Researcher: The surface this nanobody covers is a patch of aromatic side chains on strands, bordered by loops and a short helical stretch. It belongs to a cyclophilin TM1367-like domain-containing protein from Terriglobia.

The target sequence is: MTMYKVIIRVGDIVLDCEWNDSPTANLIHAALPIDARGNYWGGEIYFEIPVQAPQEERARAVVEPGTVAYWPAGHCLCVFWGPTPASEGDECRAASAVNIVGRVINADVLPGLTAREIRVEAGT

The starting nanobody is: QVQLQESGGGLVQPGGSLRLSCAASGSTSSITINGWYRQAPGKQRELVAAIFRSGATYYADSVKGRFTISRDNAKNTVYLQMNSLKPEDTAVYYCTANLEDEIPPYWGQGTQVTVSS

A model of the two together, with the target as the first chain:
Amino acid sequence: MTMYKVIIRVGDIVLDCEWNDSPTANLIHAALPIDARGNYWGGEIYFEIPVQAPQEERARAVVEPGTVAYWPAGHCLCVFWGPTPASEGDECRAASAVNIVGRVINADVLPGLTAREIRVEAGT
Amino acid sequence: QVQLQESGGGLVQPGGSLRLSCAASGSTSSITINGWYRQAPGKQRELVAAIFRSGATYYADSVKGRFTISRDNAKNTVYLQMNSLKPEDTAVYYCTANLEDEIPPYWGQGTQVTVSS
Repeated sequence: MTMYKVIIRVGDIVLDCEWNDSPTANLIHAALPIDARGNYWGGEIYFEIPVQAPQEERARAVVEPGTVAYWPAGHCLCVFWGPTPASEGDECRAASAVNIVGRVINADVLPGLTAREIRVEAGT
Repeated sequence: QVQLQESGGGLVQPGGSLRLSCAASGSTSSITINGWYRQAPGKQRELVAAIFRSGATYYADSVKGRFTISRDNAKNTVYLQMNSLKPEDTAVYYCTANLEDEIPPYWGQGTQVTVSS
């Protein structure tokens, strides 16, 4: 299994990510770098990206904290760390099924995010 | 700034239908999410349905297949079509709007829906 290093910059905060080798993850990696403007939805930040990928067979709505995922319904990359308005209890729940792309290694910084300027780029 | 005005609430028998409307004015081009919440007596508010700027939708499990959210961008109005209503749907329904530069959403005043024999 191949893991890609990807950096997501949210203002001055740097998210160190490892992305899987899924078809969706590969499509997004091929489109890097991406600039976007983030939207907050409870314990989630999401933003549109210039990638259209279909829902994968293993897509799911409930994810672990620190998950990086692609939301086919909105053509968005998403990062989760806590409950959203769709959640029941403490779960991280997307509005609908998402394709799992990777995870944030330094996930403890996620609750402190406040900026909206996003840059996604390949790591070294 | 956005102002939200709900209409369409009322009393209906079980199995009936209502259509709620939420007219928005002000900085409506900045709205990223329109939502409908409800709050029954003694319960916490819950998100019932949402429609995102992209057109993607969300529904709570308790209303899937019975409720439909839609948006008329020309009229800056969001609708909640509520079919097959049950007594459990009795609540005050609030429409909301999230704006791209503001974290707390704007809320309407609420409209009462009562499902009773």

How do they fit together?

Modeller: All structures and outcomes here come from a prediction model, so real binding may differ. Numbering is sequential along each chain, not by an antibody scheme. In the binder's CDR2, Phe52 nestles against target Trp41, Tyr46, Trp71 and Ala95, while Ala56 meets target Trp71 and Ala73. Binder Ile33, in CDR1, leans on target Trp41, and framework Leu47 on target Pro85. CDR3 makes polar contacts with target arginines.

Researcher: What does Tyr58→Arg do in the binder's CDR2?

Modeller: Predicted binding is weaker. Tyrosine lies against target Ala86 and Ala95. Arginine keeps those contacts and hydrogen-bonds to the Ala86 backbone, but brings a positive charge near target Arg93. Repulsion and the missing ring may outweigh the new bond.

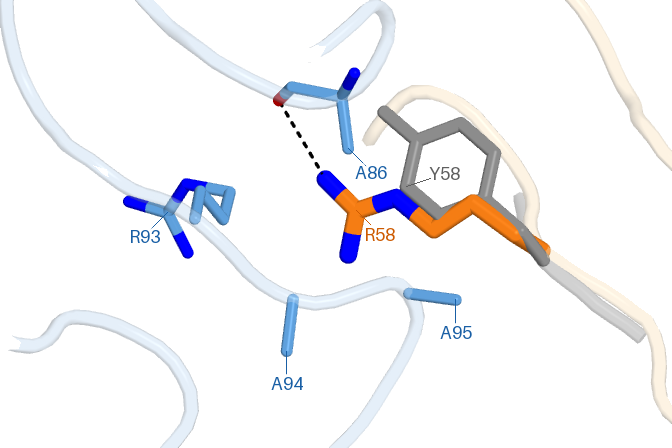
Tyr58→Arg near target Ala86, Arg93 and Ala95, with the old side chain gray, the new one orange and target residues blue. In every panel, a dashed line is a polar contact in that particular model; the description keeps to bonds found in a majority of the models.

Researcher: And Tyr58→Ile together with Glu100→Asp in CDR3?

Modeller: This variant is predicted to bind far worse, with no reliable placement on the target. Originally, Tyr58 covers the target alanines and Glu100 has a backbone hydrogen bond with target Arg116. Both side chains shorten, and their effects can't be separated.

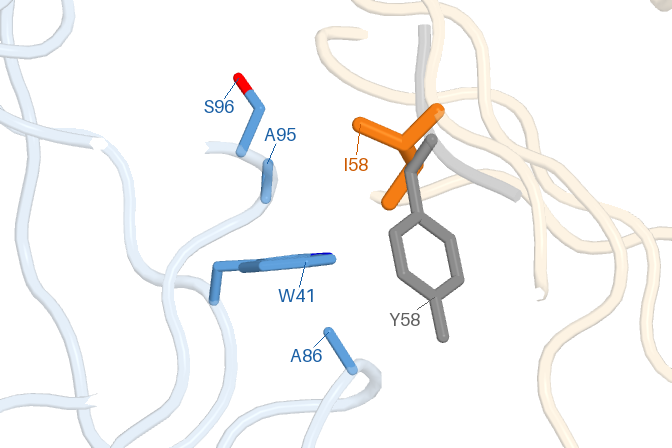
Tyr58→Ile beside target Trp41, Ala86 and Ala95.

Researcher: What about Phe52→Leu with Asp101→Asn in CDR3?

Modeller: The pair is predicted to destabilize the complex greatly, leaving its arrangement uncertain. It removes both the ring in the target's aromatic patch and the charge that forms a salt bridge with target Arg37. Either loss could matter.

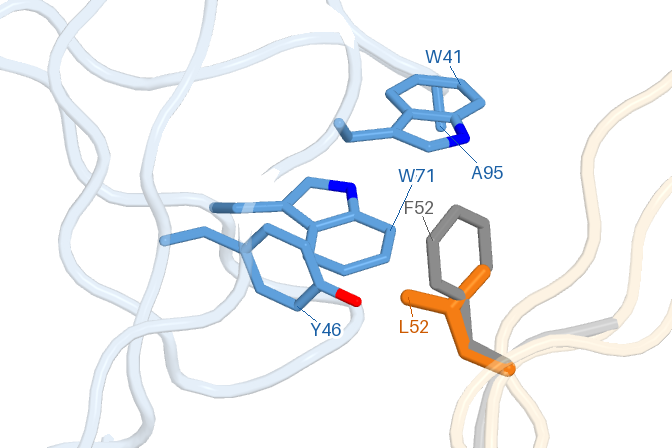
Phe52→Leu, overlaid on the earlier pose, with target Trp41, Tyr46 and Trp71.

Researcher: How does Ser54→Asp fare in CDR2?

Modeller: Predicted binding is much weaker. Serine grazes target Ala73 and Gly74, whereas aspartate presses against Gly74. That contact alone doesn't explain so large a loss, though partly burying a charge without a partner could be costly.

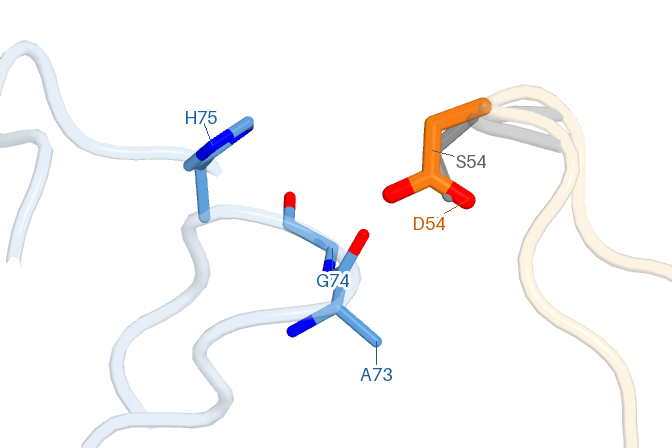
Ser54→Asp next to target Ala73, Gly74 and His75.

Researcher: Suppose the edit is Phe52→Tyr.

Modeller: It is predicted to bind much worse, and the model can't settle on a pose. Tyrosine adds only a hydroxyl, so I infer that the site among target Trp41, Tyr46 and Trp71 lacks room or a hydrogen-bonding partner for it.

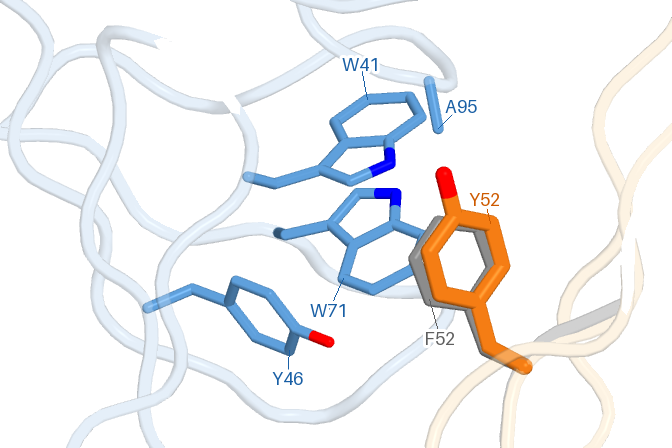
Phe52→Tyr, overlaid on the earlier pose, among target Trp41, Tyr46 and Trp71.

Researcher: What happens with Phe52→Val and its CDR2 neighbor Thr57→Phe?

Modeller: Together they are predicted to destabilize the complex severely, and no dependable pose emerges. Valine offers the target's aromatics much less surface, while phenylalanine adds bulk where threonine only brushes target Ala95. Neither edit can be singled out.

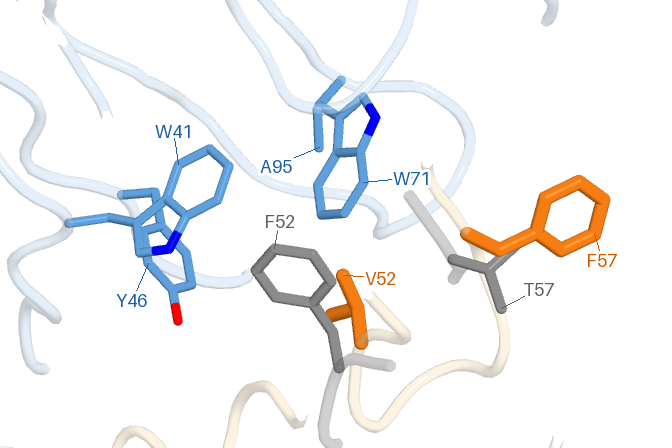
Phe52→Val and Thr57→Phe with target Trp41, Tyr46, Trp71 and Ala95.

Researcher: And Ile33→Phe in CDR1?

Modeller: Predicted binding is far weaker, with the binder's position left in doubt. Isoleucine already reaches target Trp41, so a larger, rigid ring may crowd it.

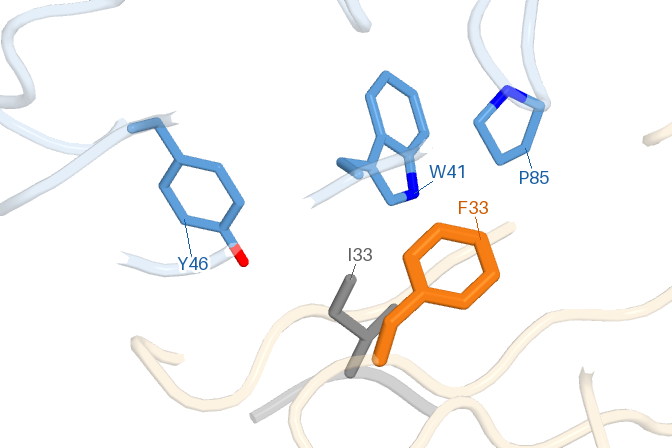
Ile33→Phe near target Trp41, Tyr46 and Pro85.

Researcher: How about Phe52→Ile combined with Tyr58→Met?

Modeller: That variant is predicted to bind far worse and has no trustworthy pose. Both new side chains are hydrophobic, but the flat rings against target Trp41, Trp71 and the alanines are gone. Shape may matter here, although I can't apportion the loss.

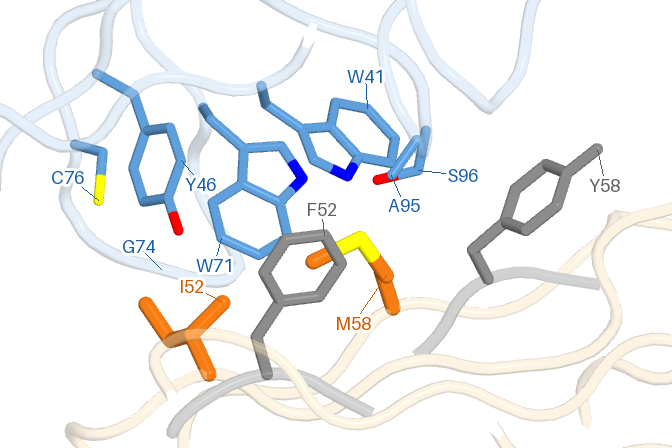
Phe52→Ile and Tyr58→Met with target Trp41, Tyr46, Trp71 and Ala95.

Researcher: What does Glu100→Lys do?

Modeller: It is predicted to destabilize the complex. The backbone hydrogen bond with target Arg116 survives, so the contacts don't account for the change. A positive charge may simply be unwelcome beside that arginine.

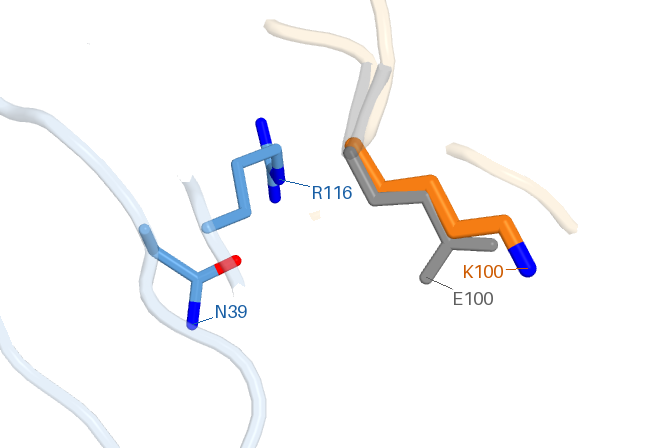
Glu100→Lys beside target Asn39 and Arg116.

Researcher: And Tyr58→Leu by itself?

Modeller: Predicted binding is much weaker, and the complex has no well-defined arrangement. Branched leucine probably can't lie across target Ala86 and Ala95 as tyrosine does. Arginine, which is longer and ends in a flat group, preserves those contacts and costs less.

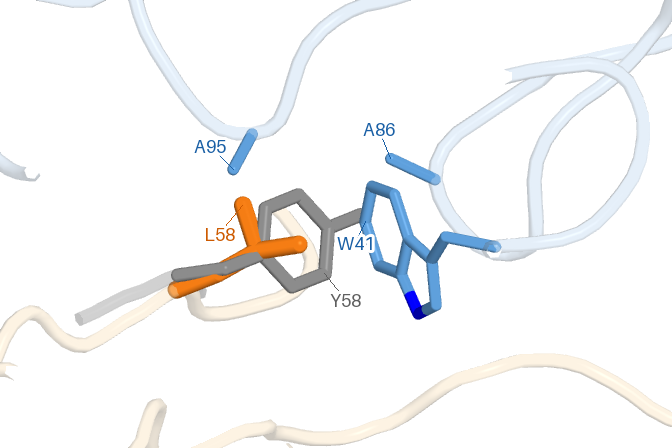
Tyr58→Leu near target Trp41, Ala86 and Ala95.

Researcher: What comes of Phe52→His?

Modeller: The binder is predicted to bind far worse, again without a reliable pose. Histidine is aromatic but smaller and more polar, so a ring alone seems insufficient among target Trp41, Tyr46 and Trp71.

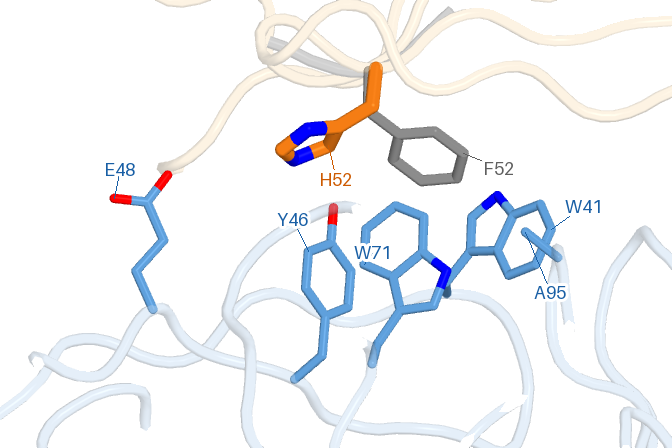
Phe52→His among target Trp41, Tyr46, Glu48 and Trp71.

Researcher: And Phe52→Leu alone, keeping binder Asp101?

Modeller: This edit is predicted to destabilize the complex greatly, and the pose is uncertain. Replacing the ring is therefore enough for a large loss, even with the charge retained. The target's aromatic patch appears to need a side chain that is both flat and nonpolar.

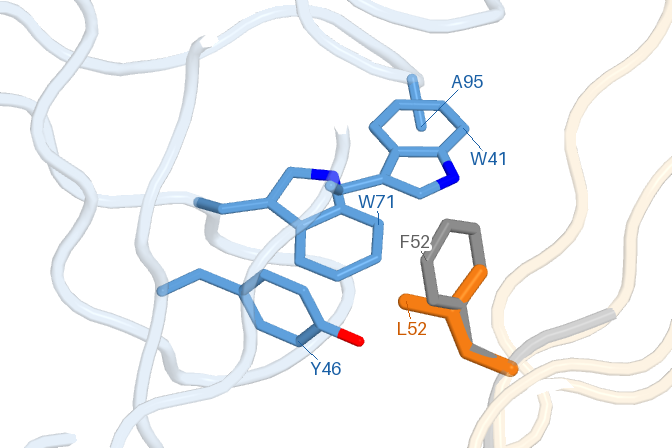
Phe52→Leu, overlaid on the earlier pose, with target Trp41, Tyr46, Trp71 and Ala95.

Researcher: What about Ile33→His with Tyr58→Gln?

Modeller: Predicted binding is far weaker, and the model finds no convincing placement. Polar groups replace hydrophobic surfaces that face target Trp41, Ala86 and Ala95. That plausibly hurts, but either edit could be responsible.

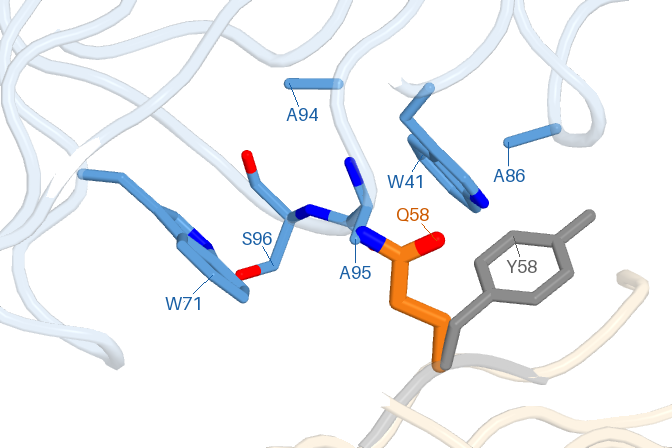
Tyr58→Gln, overlaid on the earlier pose, near target Trp41, Ala86 and Ala95.

Researcher: How does Ile103→Leu fare in CDR3?

Modeller: It is predicted to bind better, so it replaces the starting nanobody as the best design so far. Isoleucine makes no lasting contact, whereas leucine rests against target Tyr40. Moving the branch farther from the backbone may help it reach that ring.

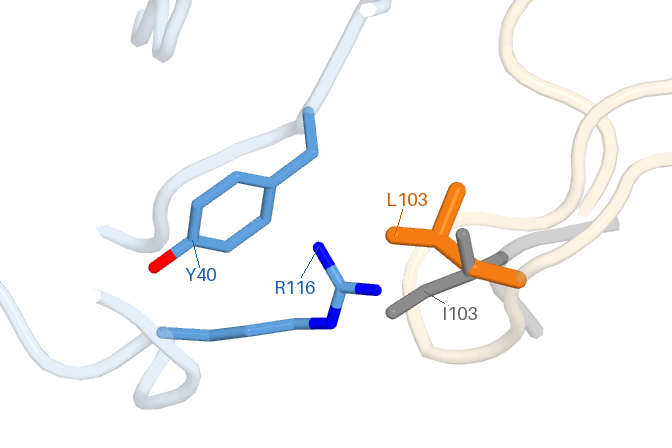
Ile103→Leu with target Tyr40 and Arg116.

Researcher: On that design, what does Ile33→Val do?

Modeller: It is predicted to stabilize the complex, and joins Leu103 in the best design so far. Isoleucine sits against target Trp41, while valine only skims Trp41 and Tyr46. Lighter contact doesn't itself explain a gain, but given the phenylalanine result, space here may be tight.

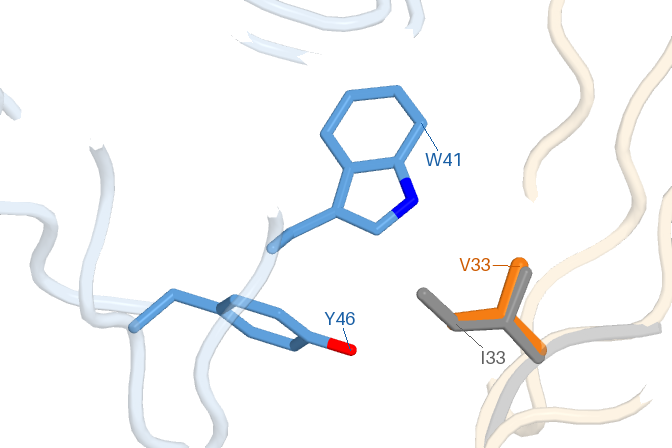
Ile33→Val beside target Trp41 and Tyr46.

Researcher: And adding Tyr58→Phe?

Modeller: Predicted binding is essentially unchanged, so the best design so far keeps tyrosine. Phenylalanine covers target Ala86 and Ala95 too, and elsewhere binder Asp101 gains a salt bridge with target Arg116. The ring seems to matter more than the hydroxyl.

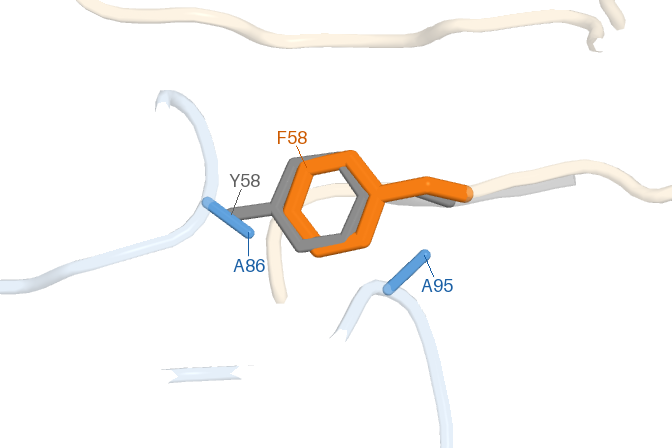
Tyr58→Phe against target Ala86 and Ala95.

Researcher: What about Glu100→Tyr with Glu102→Met in CDR3?

Modeller: Predicted binding is stronger, and both edits are kept. In place of Glu100's backbone hydrogen bond with target Arg116, Tyr100 lies along that arginine and forms a backbone-to-backbone hydrogen bond with target Tyr40. Glu102 hardly reaches Arg116, whereas Met102 settles against target Tyr40 and Thr114.

Elsewhere, binder Val33 now sits firmly on target Trp41, and framework Asp61 is no longer near the like charge of target Glu88. Binder Asp101 loses its salt bridge with target Arg37. Better nonpolar packing may outweigh that loss, but neither edit can be credited alone.

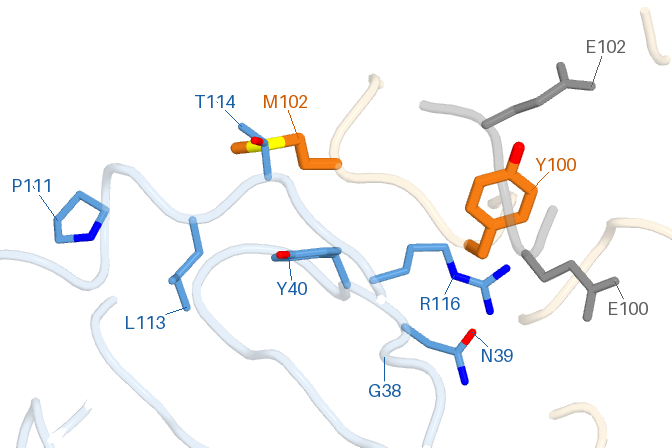
Glu100→Tyr and Glu102→Met with target Tyr40, Thr114 and Arg116.

Researcher: Which design is best overall?

Modeller: The one carrying Ile33→Val, Glu100→Tyr, Glu102→Met and Ile103→Leu. It is predicted to bind far better than the start, and its interface is modelled with confidence, although binder Leu103 is no longer among the main contacts.

Its sequence is: QVQLQESGGGLVQPGGSLRLSCAASGSTSSITVNGWYRQAPGKQRELVAAIFRSGATYYADSVKGRFTISRDNAKNTVYLQMNSLKPEDTAVYYCTANLYDMLPPYWGQGTQVTVSS

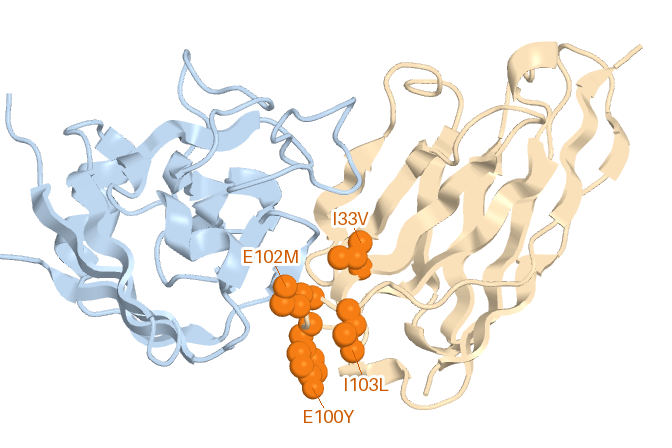
The final complex, with the target pale blue, the binder pale orange and the changed side chains as orange spheres.

Researcher: So what does this target want from a binder?

Modeller: The predictions favor phenylalanine at binder position 52, against target Trp41, Tyr46 and Trp71, and tyrosine or phenylalanine at 58, over target Ala86 and Ala95. Position 33 does best with a small hydrophobic side chain beside target Trp41. Binder Leu47 and Ala56 also contribute contacts, though neither is varied. In CDR3, the predictions favor leucine at 103, plus tyrosine at 100 and methionine at 102 as a pair facing target Tyr40, Thr114 and Arg116.

They disfavor polar rings or aliphatic side chains at binder position 52, leucine or arginine at 58, a bulky ring at 33, aspartate at 54 and lysine at 100.